Reading the interface of a minibinder and a pre-16S rRNA nuclease

The starting design is a 64-residue helical minibinder that lays its first two helices across a putative pre-16S rRNA nuclease from Campylobacterales. All structures and effects described here come from calculation, and none from experiment.

Target sequence: MKTLALDIGLKRIGLALCINKTIAMPLDAVIRKNRNQAANEIRKYIKEYDINTLVVGIPIGGSGEDEMCKRIKHFVSLLEFDKEIFFVDESFSSKKAQEFKIANLKKKDGKLDSLAAYLILKDFYGLI

Starting binder sequence: QDEEEKARALAYYIFAELLLDRYENGKYDSELAKFAVKQVEALANGEISVKEFKKRVEDYFKKQ

The two are predicted to dock like this:
Amino acid sequence: MKTLALDIGLKRIGLALCINKTIAMPLDAVIRKNRNQAANEIRKYIKEYDINTLVVGIPIGGSGEDEMCKRIKHFVSLLEFDKEIFFVDESFSSKKAQEFKIANLKKKDGKLDSLAAYLILKDFYGLI
Amino acid sequence: QDEEEKARALAYYIFAELLLDRYENGKYDSELAKFAVKQVEALANGEISVKEFKKRVEDYFKKQ
Repeated sequence: MKTLALDIGLKRIGLALCINKTIAMPLDAVIRKNRNQAANEIRKYIKEYDINTLVVGIPIGGSGEDEMCKRIKHFVSLLEFDKEIFFVDESFSSKKAQEFKIANLKKKDGKLDSLAAYLILKDFYGLI
Repeated sequence: QDEEEKARALAYYIFAELLLDRYENGKYDSELAKFAVKQVEALANGEISVKEFKKRVEDYFKKQ
């Protein structure tokens, strides 16, 4: 069983993988040039890792942000993923990822976005 | 919880910390990700022991 977490931003998409609900790891982020290019790259990850579940961060507890939540859900629809999709509040995970900023200074390469996705998985599955 | 489950959980935890360290230092790539998936699945499916899992992880990071 493999789960892909997505932290979908305007310029970058953070990615993380969880294997058998036991170990989570960040993956290289996708840099968004356009929606179709980004969706294609994520579909390749889904196929390569045989992903069974998506966990997608949304910016406020549930669906508080109308515009951003709509953009995120629309992008997820482009993935054509027909298995289980969970939308989760990413506010805590995003704040926690920012604490890594002091230790890691490369903001534009998507590392912080993938750390946020990684923390989403740790919280979602109760990992240490 | 028996001692084997605790040993497996600790081995997963240590491996996850090694992967995160490589990510933070810019030494994480798709080859490492594929290696990680293979080892975790082998351990979870009972194809290798915790001892063998630890050895494979140690050998991989020594060659880096």

Binder helix 1 runs over the target's T22, I23, M25 and P26 and reaches F100, K111, L115, Y118 and I128. In the following loop, binder Y28 hydrogen-bonds to the backbone of target P26. Helix 2 covers target I19, I23, M25 and Y49, with salt bridges from binder K34 to target E48 and from binder E41 to target K2. Every edit is to the binder, and each variant is compared with the reference, the best design up to that point.

What happens when Y12L in helix 1 is combined with E41D in helix 2? The pair is predicted to be neutral. Y12 rests against target T22, whereas the smaller leucine only grazes T22 and I23. Aspartate is shorter than glutamate but keeps the salt bridge to target K2, which may be why the change is tolerated. Neither edit is kept.

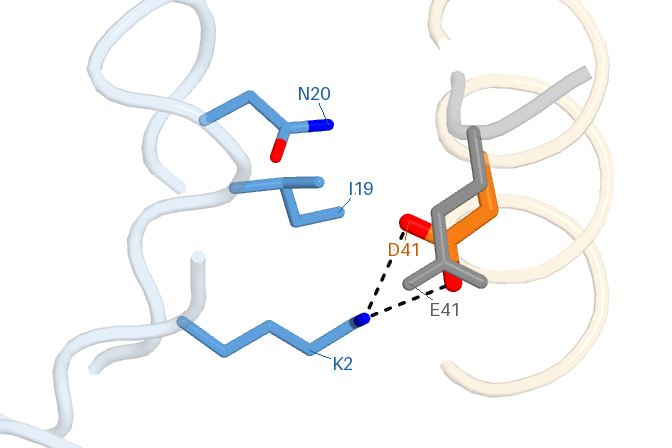
E41D near target K2, I19 and N20, with the old side chain in gray, the new one in orange and target residues in blue. Dashes in these pictures mark polar contacts in a single prediction; the discussion ignores those that don't recur across predictions.

How does K34H, in helix 2, fare? The calculation has no preference. Histidine replaces the salt bridge to target E48 with a hydrogen bond and lies against target E48 and Y49, while binder A33 also settles against Y49. The new contacts seem to offset the lost charge pair, and the reference stands.

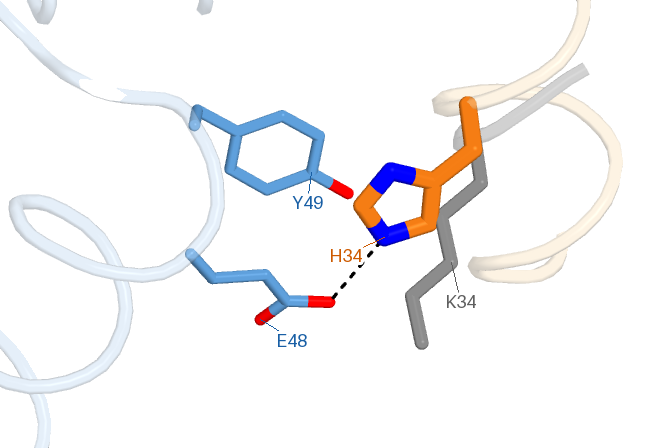
K34H with target E48 and Y49.

Do Y13W and E24R, both in helix 1, make a difference? Together they are predicted to be neutral. Tryptophan touches target I128, as tyrosine does. Arginine keeps glutamate's contact with target F100, and the position adds hydrogen bonds to the backbone of target K101 and A103. These bring no net gain, perhaps because exposed polar groups already bond well with water.

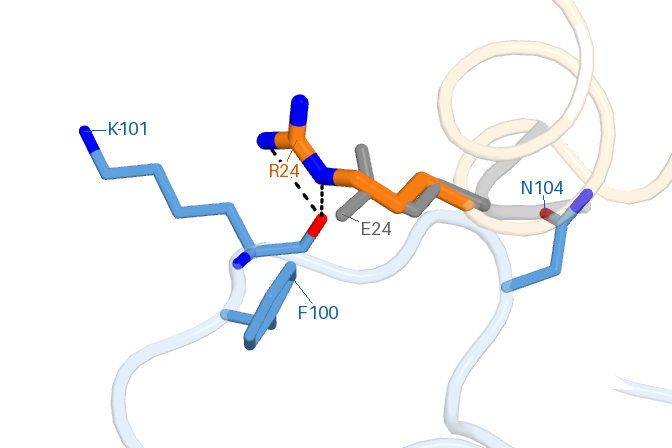
E24R with target F100, K101 and N104.

What does Y28K do in the loop between the helices? It is predicted to be strongly deleterious. The tyrosine hydrogen-bonds to the backbone of target P26, and with lysine the calculation cannot place the binder reliably. A rigid ring that holds its hydroxyl in position is probably hard to replace with a flexible, charged chain.

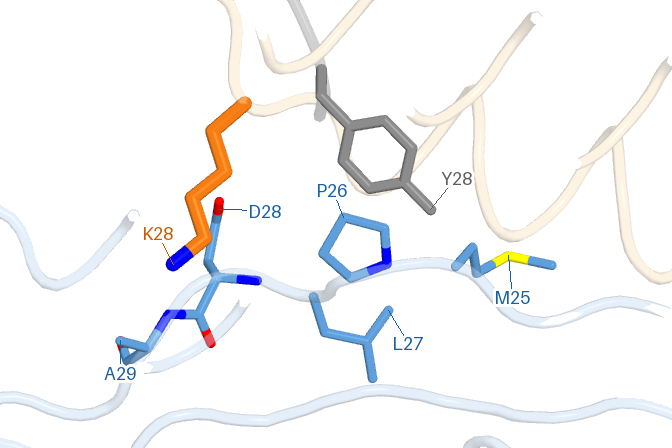
Y28K, overlaid on the earlier design's pose, with target M25, P26, L27, D28 and A29.

What is the effect of enlarging a helix 2 residue with A36F? The calculation disfavors it. Phenylalanine meets target M25 just as alanine does, and binder V37 now touches M25 too. The contacts do not explain the loss, though a ring may crowd a space that suits a methyl group.

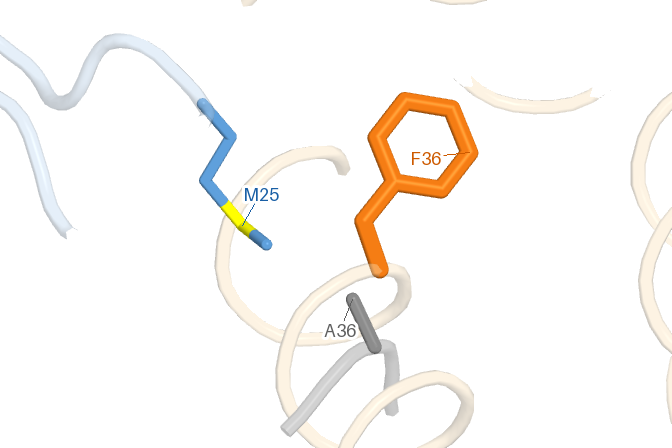
A36F with target M25.

How does the design respond to Y13V in helix 1? The predicted effect is neutral. Valine gives up tyrosine's contact with target I128 and finds no lasting replacement. Since tryptophan is also tolerated here, this contact appears to contribute little.

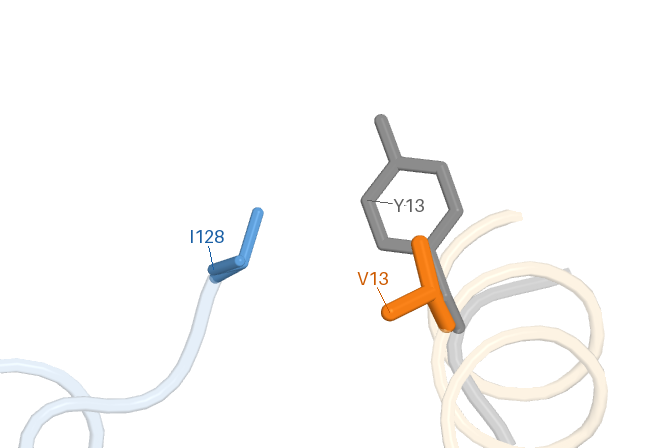
Y13V with target I128.

What comes of adding a charge to helix 2 with S30K? It is neither favored nor disfavored. Serine has no stable partner on the target, while lysine forms a salt bridge with target E48. An exposed charge pair may barely repay the cost of shedding water and fixing a long side chain. The starting design remains the reference.

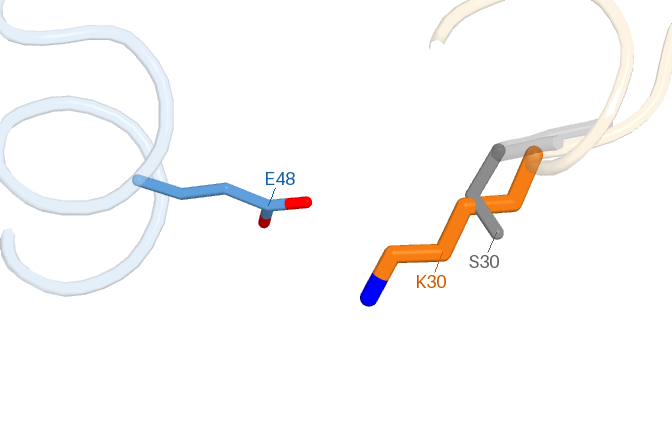
S30K with target E48.

How do Y23F in helix 1 and A33V in helix 2 perform together? They are predicted to be strongly beneficial. Phenylalanine retains tyrosine's contacts with target P26, K111 and L115, including the backbone hydrogen bond with K111, and adds target S114. Valine sits firmly against target L27 and Y49, which alanine only brushes, and binder E24 gains target I102. Closer nonpolar packing is a plausible cause, although this variant alone cannot divide the credit. Both edits enter the reference.

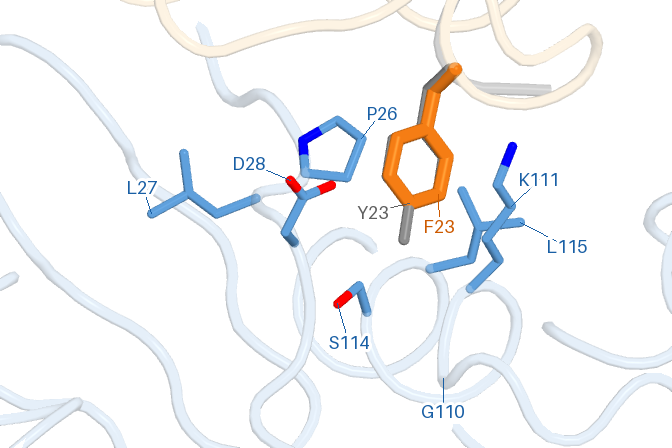
Y23F with target P26, L27, D28, G110, K111, S114 and L115.

What follows from E41P in helix 2? The edit is predicted to be deleterious. Proline trades the salt bridge to target K2 for contact with target I19 and N20. Elsewhere, binder Y28 gains target M25 and binder E24 loses target I102. Unlike the tolerated aspartate, proline lacks both a charge and the backbone NH that a helix uses, and either could account for the decline.

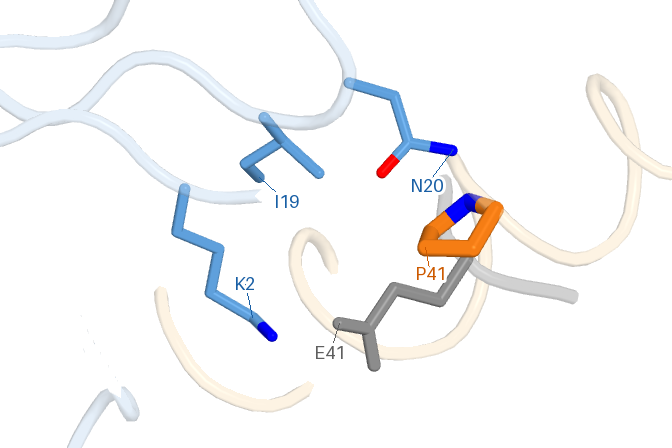
E41P with target K2, I19 and N20.

Does G26Q, in the binder's loop, change anything? It is disfavored by the calculation. Glycine and glutamine both make only glancing contact with target K111, so the interface offers no explanation. Glycine can adopt backbone angles that strain other residues, and the turn leading to binder Y28 may depend on that.

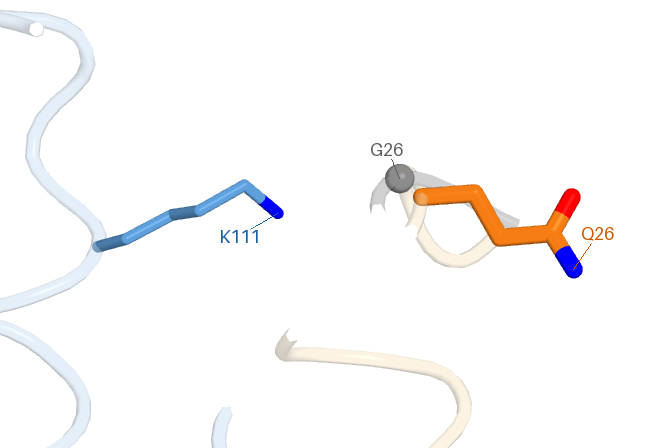
G26Q with target K111.

What is the result of pairing L19H with F23L in helix 1? The calculation strongly disfavors the variant. In the reference, L19 lies against target M25, and F23 nestles among target P26, K111, S114 and L115. After the edits, no dependable bound arrangement emerges. A polar ring at one nonpolar contact and a smaller side chain at the other could each do harm, and their effects cannot be separated.

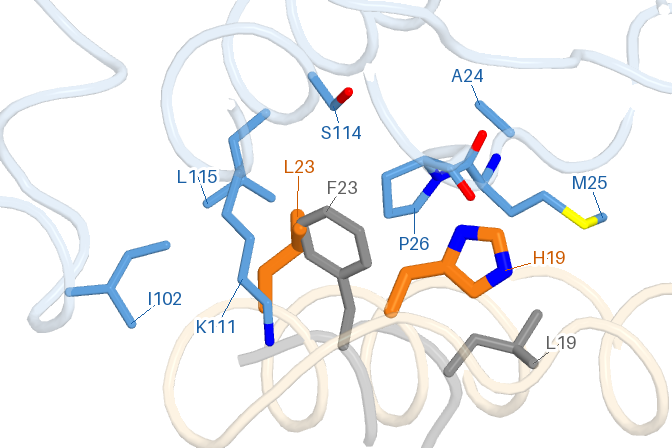
F23L and L19H, overlaid on the earlier design's pose, with target A24, M25, P26, I102, K111, S114 and L115.

How does K34Y in helix 2 compare with the reference? It is predicted to be deleterious. In this reference lysine only skims target E48, and tyrosine makes no persistent contact at all. So small a loss hardly explains the result. The larger ring may be unable to fit where histidine does, beside target E48 and Y49.

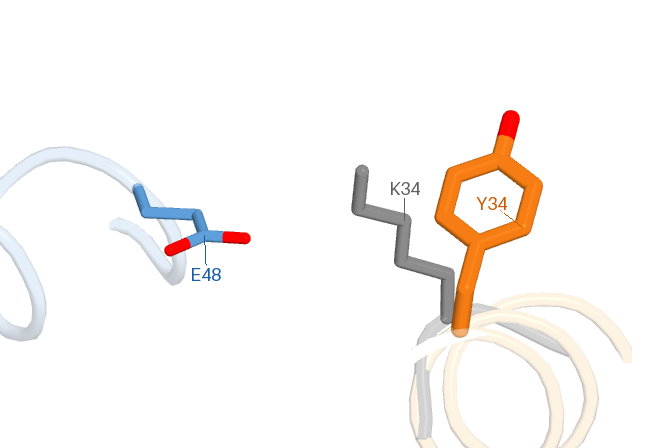
K34Y with target E48.

What happens if F23Y restores the original helix 1 residue while V33 stays? The reversal is predicted to be neutral. Tyrosine keeps target P26, K111 and L115, loses S114 and makes a further hydrogen bond to the K111 backbone. Either ring therefore serves, which points to A33V as the main source of the earlier gain. The reference retains F23.

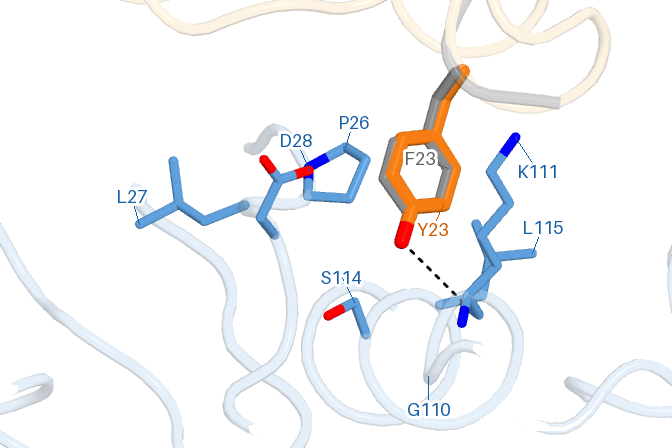
F23Y with target P26, L27, D28, G110, K111, S114 and L115.

What does F15L do in helix 1? The calculation favors it. Leucine contacts target I23, as phenylalanine does, and binder V37 gains contact with target M25. The smaller side chain may let the helices settle more snugly over this strand of the target. F15L is carried forward.

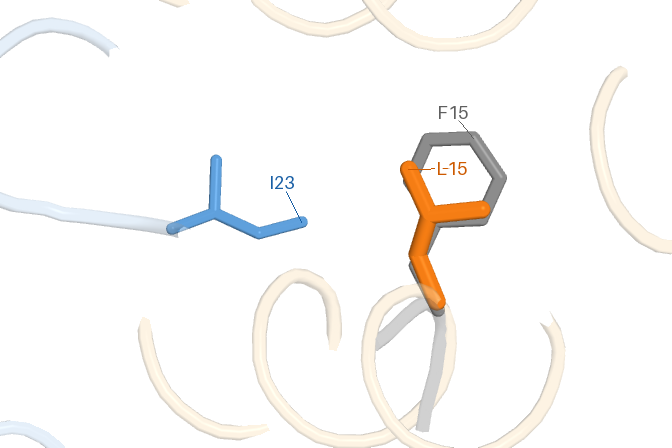
F15L with target I23.

How do V37I and A44R, both in helix 2, fare as a pair? Their predicted effect is neutral. Isoleucine keeps valine's contacts with target I19 and Y49 but exchanges target M25 for L17, while binder V33 picks up M25. Arginine leans on target N20, which alanine scarcely reaches. The added bulk seems to rearrange the packing without improving it, and neither edit is adopted.

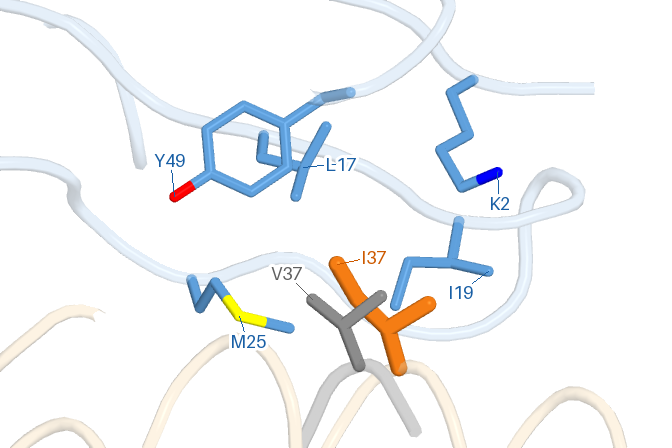
V37I with target K2, L17, I19, M25 and Y49.

What about L19Q together with F23M in helix 1? This combination is predicted to be strongly deleterious. The reference has L19 against target M25 and F23 against target P26, K111 and L115, but the variant has no trustworthy placement. As with L19H and F23L, position 19 turns polar while position 23 loses its ring. At least one of those features probably matters greatly, though neither variant shows which.

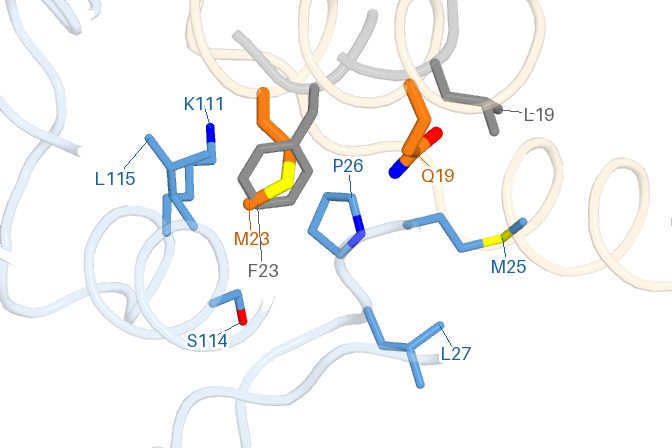
F23M and L19Q, overlaid on the earlier design's pose, with target M25, P26, L27, K111, S114 and L115.

What is the effect of shortening a helix 2 side chain with V40A? It is predicted to be beneficial. Valine touches target I19 and I23, whereas alanine keeps only I19, and binder A44 comes to rest against target N20. Removing the branch may let this end of the helix approach more closely, and alanine also suits a helix better than valine. V40A joins the reference.

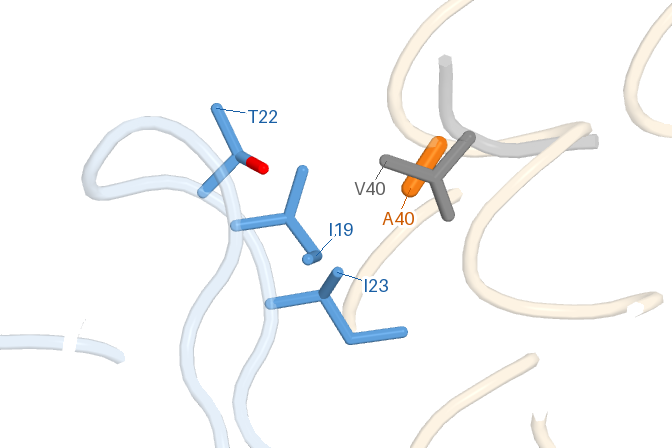
V40A with target I19, T22 and I23.

Does K34H in helix 2 matter when combined with K51E in helix 3? The calculation finds little difference. Lysine 34 is only marginally in touch with target E48, while histidine hydrogen-bonds to target E48 and Y49 and lies against Y49. Position 51 stays clear of the target with either charge. Histidine's extra contacts again bring no evident benefit, so the reference is unchanged.

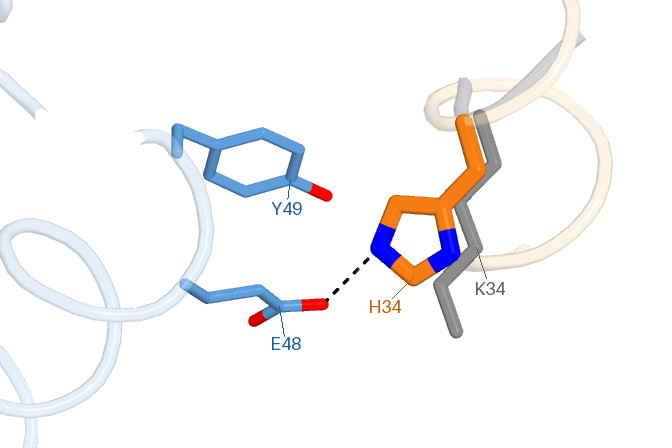
K34H with target E48 and Y49.

How does L15Y in helix 1 turn out? It is strongly disfavored by the calculation. Tyrosine still meets target I23, but binder L20 loses contact with target P26. Leucine is preferred to both phenylalanine and tyrosine here, which suggests that a ring props the helix out of position. Tyrosine's hydroxyl may add a further cost in nonpolar surroundings. L15 stays.

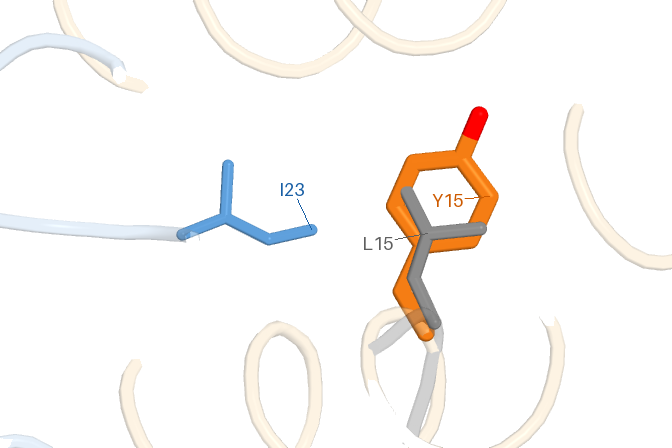
L15Y with target I23.

The best design overall carries F15L, Y23F, A33V and V40A. The calculation strongly favors it over the starting design and models its interface with confidence.

Final binder sequence: QDEEEKARALAYYILAELLLDRFENGKYDSELVKFAVKQAEALANGEISVKEFKKRVEDYFKKQ

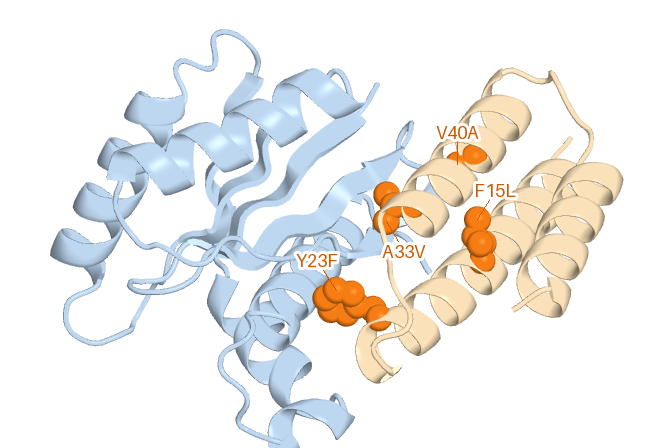
The final complex, with the target in pale blue, the binder in pale orange and side chains that differ from the start as orange spheres.

For this target, the predictions favor a close nonpolar fit over its I19, I23, M25 and P26, with each binder side chain sized to its space. They prefer leucine at binder position 15 against target I23, alanine at 36 against target M25, and alanine at 40 against target I19. At position 33, more bulk than alanine appears useful, with valine reaching target L27 and Y49. The favored designs all keep leucine at 19 over target M25, phenylalanine or tyrosine at 23 among target P26, K111 and L115, and tyrosine at 28 bonded to the P26 backbone. They also keep glycine at 26 and an acidic residue at 41 facing target K2.

The predictions argue against aromatic rings at binder positions 15 and 36, tyrosine at 34, proline at 41, glutamine at 26, lysine at 28, and a polar residue at 19 combined with loss of the ring at 23. Position 13 is permissive, and extra salt bridges or hydrogen bonds from positions 24, 30 and 34 give no clear computed advantage. The predicted gains come from adjusting the size of nonpolar side chains at the interface.